The target is the energy transducer TonB from Prevotellaceae.

Target sequence: MRTITTTSSQGKSLDEVEVISKDAIAPKFMGNQDFGAFLMWIGNHLEYPSGHENEDARVVVAFTISNEGTITDIQILQEPSNPQFGQQVVKLLKQCPRWAPGRLASGKPTDIRYTLPIRFSKTRK

Starting antibody Fv, numbered sequentially along each chain: VH: EVQLVQSGAEVKKPGESLKISCQAFGYNKKNSYMEWIRQMPGQGLEWIGLIRPADSDTNYNENFKGQATLSADKSSSTAYLQWSSLKASDTAMYFCARELPIYLFFDALIYWGQGTMVTVSS VL: DVVMTQTPLSLPVTPGEPASISCTSGQSLVDSEGDTLLHWYLQKPGQSPKLLIYKVSNRFSGVPDRFSGSGSGTDFTLKISRVEAEDVGVYFCSQGVDKLYTFGQGTKLEIK

Predicted starting complex, target first:
């Protein structure tokens, strides 16, 4: 099984899933929505840890969209010394609505793994 | 679903003041900044400024300081644009727009209001 | 203030043909963390602007893959591989470096 990782550090589209096979199908957020819709859902629902709303933080999270359309195997790859930021990310991902799973060329559902950088930023302009 | 709804069109005379509103629905309590942009007829987009409703943190395009005033009612998730002493050249469509609160898309403006047409004529 | 210059300002295109829009900034759009804060918006006739591409090359949700962005530093390009009738409108680039938004003048894409 190949894991497809989407990152923003290379300027690549975050709403694209790179696939090796021309017949592979990317997972669909809430059944029929692209990865960008999932990113918007994160942005609209992710909360700052209470009492830390004036802090900047960067969290890099890895997770799997399972062959059953659920998020599993959540792993914090990078976070600040305050673990509450990573905890907020994990808490939100556990509440994620169901996906249509990714599919192999055969049509069989498959696991797809993602890595996603998230910035908590209070200060802007 | 997040939605920005602006107050209705206005017809004004030179020298009058303006106050238009932008209300967020499908509300996300972590809303940080609301941005205001205007577009004169047949012209491009001009950024006016931004405000964070939670604490009224505000910044303005230098070209509009002294003319534009941004305010917000944090209890209703509503932001306001006030414009003092309107001129005919202030005739424009006025938009509110918003980034996601945690900069996942950085400062890209993802949500836009429908616009408020303001016509200033003698 | 960062000046953003778009070319061309008017772009008549035959359907099915490619289109290219240039955006040039007066200074680097790379922020202190290495991100390039250059975005593209499409304003279809009678509508509000909508995000098309963020951070140079990332297509926003629902944007067809015939749209692509590229560039670095001060010079950026939006390409449409095959223009369709629904692509008519005004395209704006934008930047947010130095804590201020600046838009390009806009490029009006029309079907000829």
């Amino acid at each position: 099984m190949r894991t497809i990782t989407t990152t923003s550090s290379q300027g690549k589209s975050l709403d694209e899933v790179e696939v090796i096979s021309k017949d592979a199908i990317a997972p669909k957020f809430m059944g029929n929505q692209d990865f960008g819709a999932f990113l918007m859902w994160i942005g609209n629902h992710l909360e700052y840890p209470s009492g830390h709303e004036n802090e900047d933080a960067r969290v890099v999270v890895a997770f799997t969209i399972s062959n059953e359309g659920t998020i599993t195997d959540i792993q914090i790859l990078q976070e600040p010394s305050n673990p509450q930021f990573g905890q907020q990310v994990v808490k939100l991902l556990k509440q994620c609505p169901r996906w249509a799973p990714g599919r192999l060329a055969s049509g069989k559902p498959t696991d797809i793994r993602y890595t996603l950088p998230i910035r908590f930023s209070k200060t802007r302009k | 679903e997040v939605q920005l709804v602006q107050s209705g069109a206005e017809v004004k005379k030179p020298g009058e003041s303006l106050k238009i509103s932008c209300q967020a629905f499908g509300y996300n309590k972590k809303n940080s900044y609301m941005e205001w942009i205007r577009q004169m007829p047949g012209q491009g987009l001009e950024w006016i400024g931004l405000i964070r409703p939670a604490d009224s943190d505000t910044n303005y395009n230098e070209n509009f300081k002294g003319q534009a005033t941004l305010s917000a009612d944090k209890s209703s998730s509503t932001a306001y644009l006030q414009w003092s002493s309107l001129k005919a050249s202030d005739t424009a469509m006025y938009f509110c727009a918003r980034e996601l609160p945690i900069y996942l898309f950085f400062d890209a403006l993802i949500y836009w209001g429908q616009g408020t047409m303001v016509t200033v004529s003698s | 203030d960062v000046v953003m210059t778009q070319t061309p300002l008017s772009l008549p295109v035959t359907p099915g043909e490619p289109a290219s829009i240039s955006c040039t900034s007066g200074q680097s759009l790379v922020d202190s963390e290495g991100d390039t804060l250059l975005h593209w918006y499409l304003q279809k006739p009678g509508q509000s602007p909508k995000l098309l591409i963020y951070k140079v090359s990332n297509r926003f949700s629902g944007v067809p893959d015939r749209f692509s962005g590229s560039g670095s530093g001060t010079d950026f390009t939006l390409k449409i591989s095959r223009v369709e009738a629904e692509d008519v409108g005004v395209y704006f680039c934008s930047q947010g470096v130095d804590k201020l938004y600046t838009f390009g003048q806009g490029t009006k894409l029309e079907i000829k």

All structures and binding changes described here were predicted by computer, not measured.

The first design combined heavy-chain N28→L/L100→Y with light-chain S61→F, and was predicted to perform far worse against TonB than the starting antibody. Heavy-chain N28 had hydrogen-bonded to the backbone of target N44, heavy-chain L100 had rested on target G43, and light-chain S61 had hydrogen-bonded to target D34. Neither leucine nor phenylalanine can supply a side-chain hydrogen bond, and the new rings may have been too bulky. The complex could not be modelled reliably, so these explanations remained guesses.

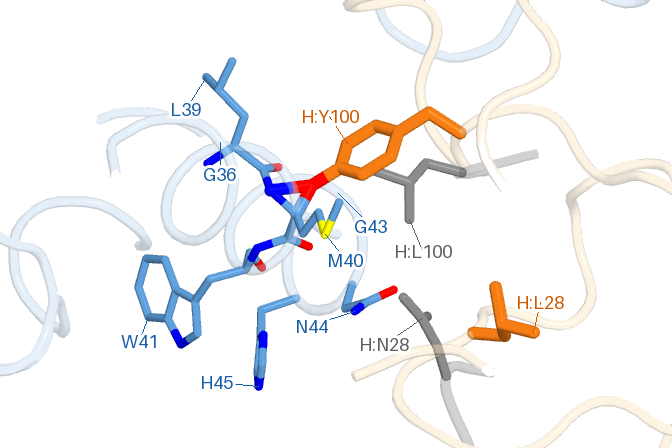
Heavy-chain L100→Y and N28→L near target M40, G43 and N44, with old side chains in gray, new ones in orange and target residues in blue. Dashes in these pictures mark polar contacts in a single prediction; only those that persist from model to model count as bonds in the text.

With heavy-chain Y33→N in place, predicted binding was stronger. The CDR-H1 tyrosine had lain against target R124, whereas the smaller asparagine hydrogen-bonded to that residue's backbone. The antibody shifted, and salt bridges formed from heavy-chain D107 to target R124 and from heavy-chain D57 to target K125. Removing the ring probably let these acids reach the target's basic tail, outweighing a new like-charge encounter between heavy-chain R52 and target K125. This design became the incumbent.

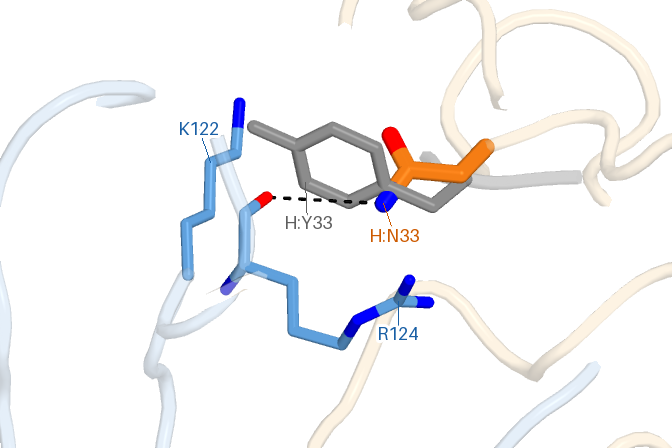
Heavy-chain Y33→N with target K122 and R124.

Owing to heavy-chain N31→Y/P101→L/I102→G, the modelled complex strengthened greatly. In CDR-H1, Y31 reached target Y48 and E53, where asparagine had made no steady contact. In CDR-H3, L101 settled against target G43, L46 and Y48, which proline had at most grazed and heavy-chain I102 had previously covered. G102 took over from heavy-chain Y103 in making a backbone-to-backbone hydrogen bond with target R119.

Heavy-chain R52 also escaped target K122 and K125 and bonded to the backbone of target E53. Trading proline's rigidity for glycine's flexibility may have let the loop fit better, though no mutation could be credited alone. All three were carried forward.

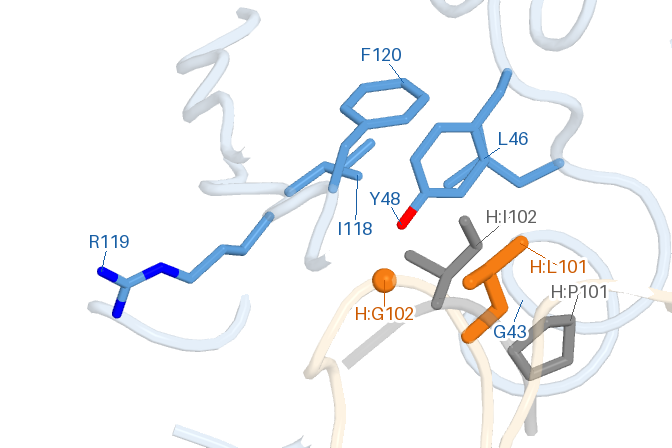
Heavy-chain I102→G and P101→L with target G43, L46, Y48 and R119.

Heavy-chain L101→A with light-chain S61→Q/V97→D registered as no real change in predicted affinity. Alanine gave up most of the leucine's packing, and light-chain D97 only brushed target R124. Light-chain Q61 traded the hydrogen bond to target D34 for one to the backbone of target A37, and leaned on target M40. In the shifted pose, heavy-chain Y31 gained contacts with target E47 and Y48. Gains and losses may have cancelled, and the incumbent stayed.

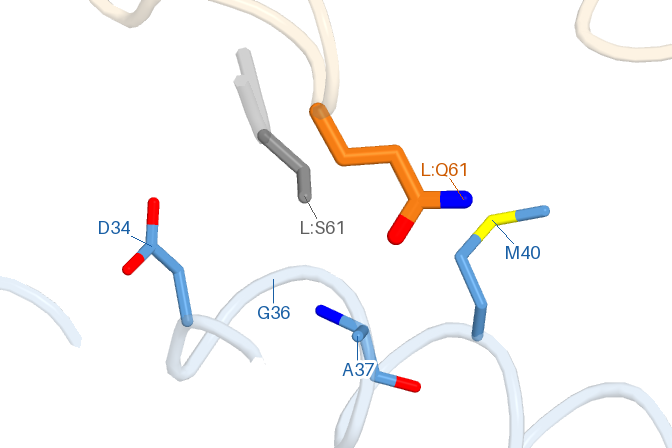
Light-chain S61→Q with target D34, G36, A37 and M40.

Modelling heavy-chain E99→T with light-chain E33→S/Y54→L suggested much poorer binding. The original residues had only skimmed target R124, R119 and Q10, respectively, and light-chain S33 even gained a hydrogen bond to target R119. But the pose moved, pulling heavy-chain L104 off target I42 and L116. Removing two acids near target arginines plausibly weakened the attraction that positioned the antibody.

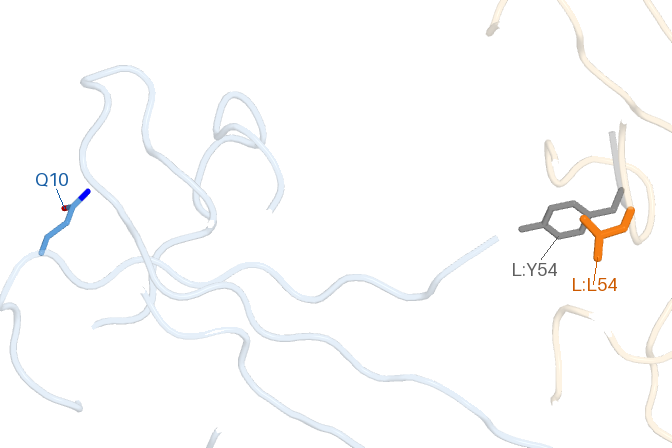
Light-chain Y54→L with target Q10.

Heavy-chain N33→P/Y103→S with light-chain Y54→F was predicted to fare far worse than the incumbent. Heavy-chain S103 replaced packing on target R119 with a backbone hydrogen bond, and light-chain F54 lost a faint contact with target Q10. Proline at heavy-chain 33 had no polar side chain to offer the target's tail and may have distorted CDR-H1. As the antibody moved, heavy-chain L101 left target L46 and heavy-chain L104 left target I42, losses that may have outweighed its new contacts.

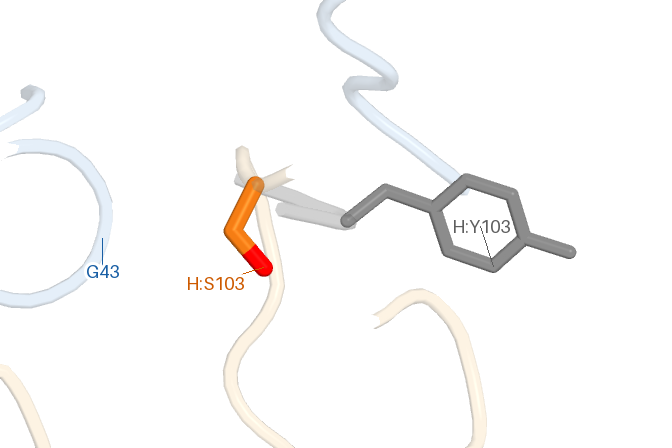
Heavy-chain Y103→S with target G43, the old binder overlaid on the new pose.

With heavy-chain R52→S and light-chain D31→Y/Y101→W, binding was expected to be much weaker. Heavy-chain R52, in CDR-H2, had reached target K122 and the backbone of E53, and serine reached neither. Light-chain W101 lost the tyrosine's contact with target R124, while light-chain 31 made no steady contact before or after. The pose shifted and the bond between heavy-chain G102 and target R119 disappeared, suggesting that the disruption had spread to CDR-H3.

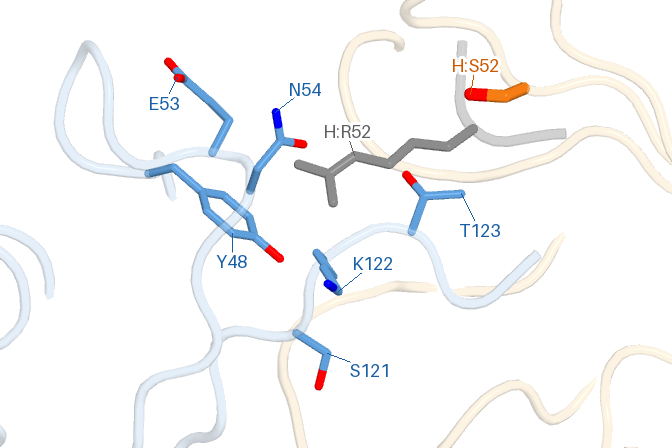
Heavy-chain R52→S with target E53, N54 and K122.

Heavy-chain Y31→S/L100→R/L104→Q weakened the predicted complex sharply, leaving no trustworthy pose. Heavy-chain Y31 had covered target Y48 and E53, while the two CDR-H3 leucines had covered target L39, M40, I42, G43 and L116. Losing the ring and placing charged or polar groups on a greasy surface probably removed much of the hydrophobic contact.

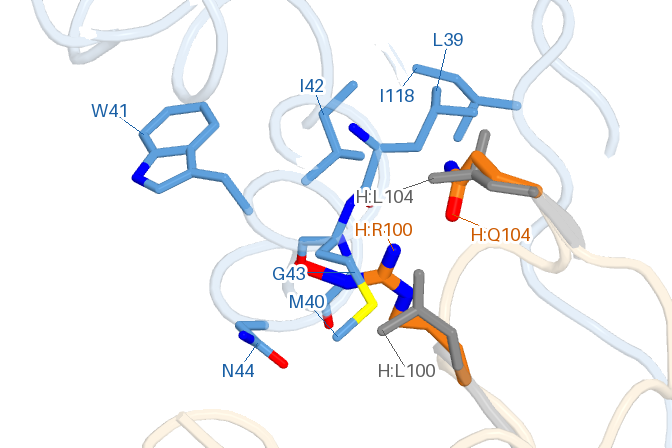
Heavy-chain L104→Q and L100→R with target L39, M40, I42 and G43.

Light-chain E33→D came out as roughly neutral for predicted affinity. The shorter CDR-L1 acid formed a salt bridge with target R119, which glutamate had only grazed. Heavy-chain N33 gained a hydrogen bond to target T123, while heavy-chain R52 lost its bond to target E53. Either acid appeared to suit this spot, and the incumbent kept glutamate.

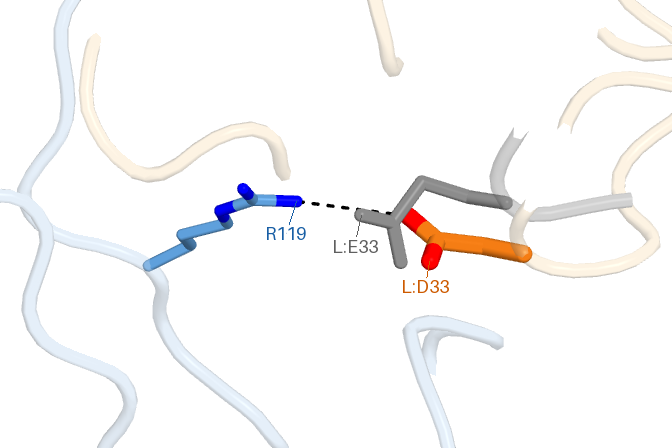
Light-chain E33→D with target R119.

The prediction for heavy-chain L50→Y/L101→M with light-chain K99→Y suggested unchanged binding. Methionine, a flexible hydrophobe, kept the leucine's contacts with target L46 and Y48 and exchanged target G43 for E47. Heavy-chain Y50 lost close packing on target R124, while light-chain Y99 gained it. This looked like an even trade, and none of the mutations was kept.

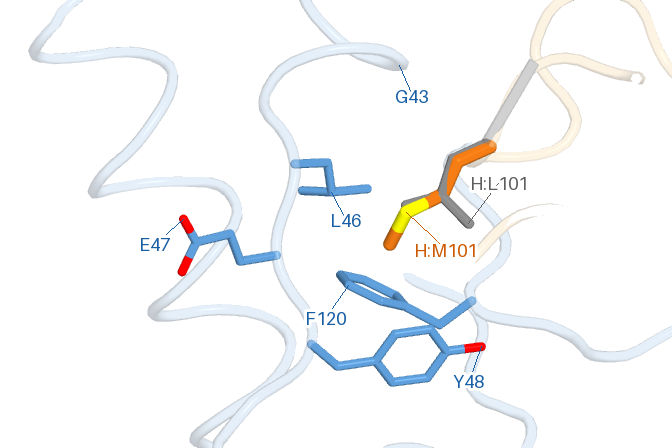
Heavy-chain L101→M with target G43, L46, E47 and Y48.

Heavy-chain D107→R with light-chain V97→P/Y101→F was computed to perform far worse than the incumbent. The charge reversal in CDR-H3 broke the salt bridge to target R124, and the new arginine bonded to target T123 instead. In CDR-L3, P97 made only glancing contact and F101 lost the tyrosine's hold on target R124. The antibody shifted, with heavy-chain L104 leaving target L116. Extra positive charge beside the basic tail was a likely culprit, though it was not tested alone.

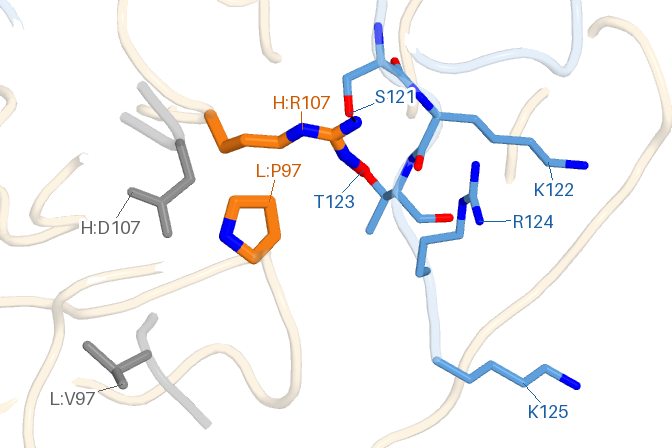
Heavy-chain D107→R and light-chain V97→P with target T123, R124 and K125.

With light-chain G96→S, predicted binding was about the same, and the incumbent stood. Both residues just brushed target R124, so a small neutral side chain apparently fitted here. Heavy-chain R52 again lost its hydrogen bond to target E53, suggesting that this particular bond was dispensable.

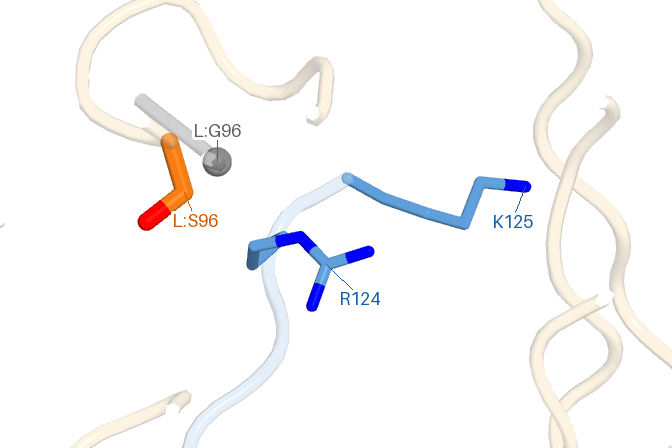
Light-chain G96→S with target R124 and K125.

Under heavy-chain L101→G/Y103→N/D107→G, the modelled complex weakened. Heavy-chain G101 exchanged hydrophobic packing for a backbone hydrogen bond to target G43, N103 still lay against target R119, and G107 lost the salt bridge to target R124. Since alanine at 101 had been tolerated in another combination, the missing acid or a loop loosened by two more glycines may have mattered more than the lost packing.

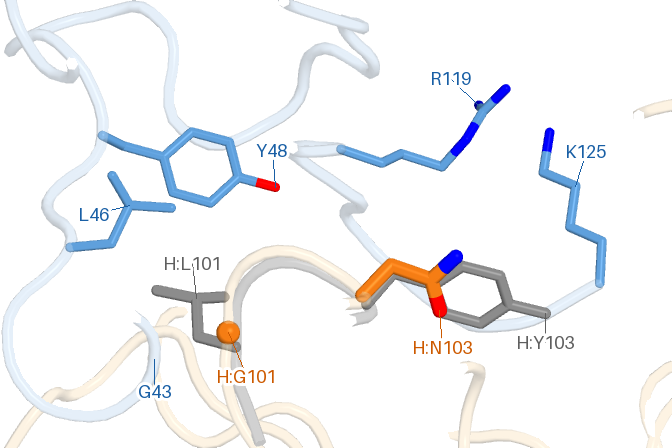
Heavy-chain L101→G and Y103→N with target G43, L46, Y48 and R119.

Heavy-chain A54→L/Y103→N with light-chain Y101→V registered as a predicted affinity gain. In CDR-H2, L54 reached target E53, where alanine had made no steady contact, and heavy-chain Y31 added packing on target E47. Heavy-chain N103 and light-chain V101 kept only light contact with target R119 and R124, respectively, so neither tyrosine appeared essential. The leucine's extra reach may have helped, but its contribution was not isolated. This design became the incumbent.

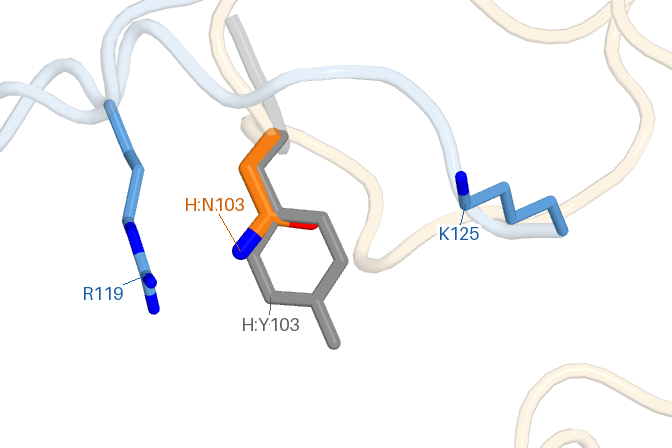
Heavy-chain Y103→N with target R119 and K125.

Modelling heavy-chain E35→V/L50→A/Y111→N pointed to far poorer binding and yielded no dependable pose. Heavy-chain E35 had formed a salt bridge with target R124, L50 had packed against the same arginine, and Y111 had hydrogen-bonded to target N44. Valine has no charge, and alanine and asparagine have less reach, so the antibody probably lost its grip at two separate places.

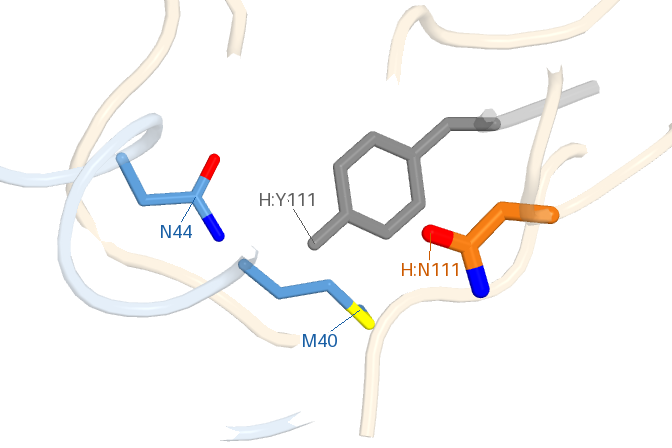
Heavy-chain Y111→N with target M40 and N44.

Heavy-chain Y31→K/L101→Y with light-chain E33→W was predicted to do far worse than the incumbent. Heavy-chain K31 formed a salt bridge with target E47 but gave up the ring's broad packing, while heavy-chain Y101 kept contact with target L46 and Y48. Light-chain W33 lay against target R58 and R119, replacing the salt bridge that glutamate now made with R119. One exposed ion pair apparently could not repay those losses.

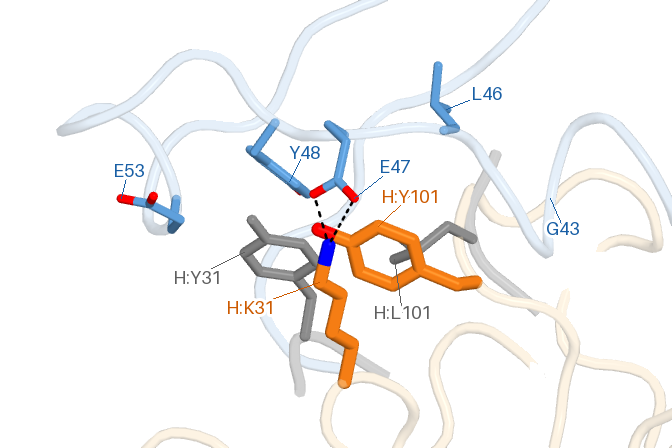
Heavy-chain L101→Y and Y31→K with target L46, E47, Y48 and E53.

With heavy-chain L101→P and light-chain F60→L/G96→R, expected binding was much weaker. Heavy-chain P101 touched target G43 in place of L46 and Y48, and light-chain L60 lost the phenylalanine's contact with target M40. Light-chain R96 pressed its positive charge against target R124, and the salt bridges from heavy-chain E35 and D57 to the tail disappeared. Given that serine had been tolerated at light-chain 96, arginine's charge and bulk probably contributed.

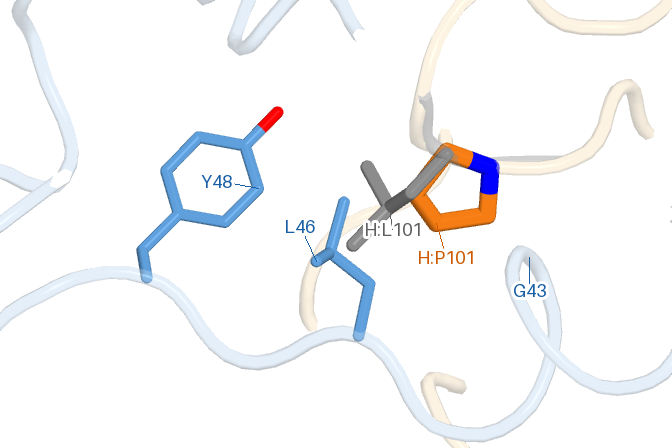
Heavy-chain L101→P with target G43, L46 and Y48.

The best design overall carried heavy-chain N31→Y/Y33→N/A54→L/P101→L/I102→G/Y103→N and light-chain Y101→V. It had a confidently modelled interface and was predicted to bind far better than the starting antibody.

Final sequence: VH: EVQLVQSGAEVKKPGESLKISCQAFGYNKKYSNMEWIRQMPGQGLEWIGLIRPLDSDTNYNENFKGQATLSADKSSSTAYLQWSSLKASDTAMYFCARELLGNLFFDALIYWGQGTMVTVSS VL: DVVMTQTPLSLPVTPGEPASISCTSGQSLVDSEGDTLLHWYLQKPGQSPKLLIYKVSNRFSGVPDRFSGSGSGTDFTLKISRVEAEDVGVYFCSQGVDKLVTFGQGTKLEIK

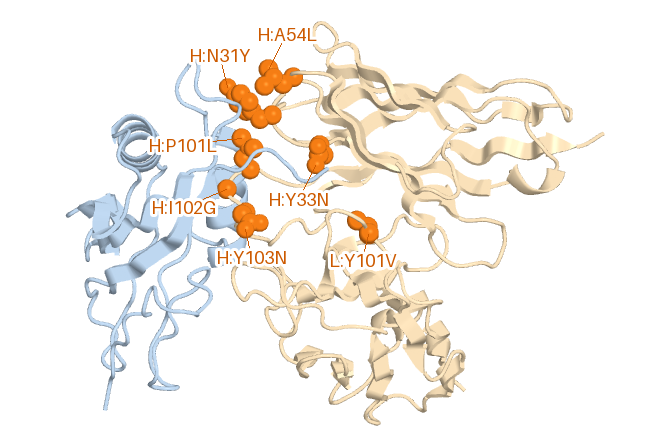
The whole final complex, with the target in pale blue, the binder in pale orange and side chains that differ from the start as orange spheres.

On this target, the predictions favored hydrophobic cover for L39, M40, I42 and L116, supplied by heavy-chain L100, L104 and F105 and light-chain F60. Beside that patch, they favored leucine or methionine at heavy-chain 101 against target L46 and Y48, with tyrosine at heavy-chain 31 and leucine at 54 extending toward target E53. The best design also had glycine at heavy-chain 102 bonding to the backbone of target R119, and hydrogen bonds from heavy-chain Y111 and R52 to target N44 and N54, respectively.

For the target's basic residues, the predictions favored acids: heavy-chain E35, E99 and D107 around R124, heavy-chain D57 at K125, and either acid at light-chain 33 facing R119. Asparagine in place of tyrosine at heavy-chain 33 was the only gain traced to a single mutation. The changes to avoid, all inferred from combined mutations, were adding positive charge near target R124, stripping away these acids, and putting polar side chains on the hydrophobic patch.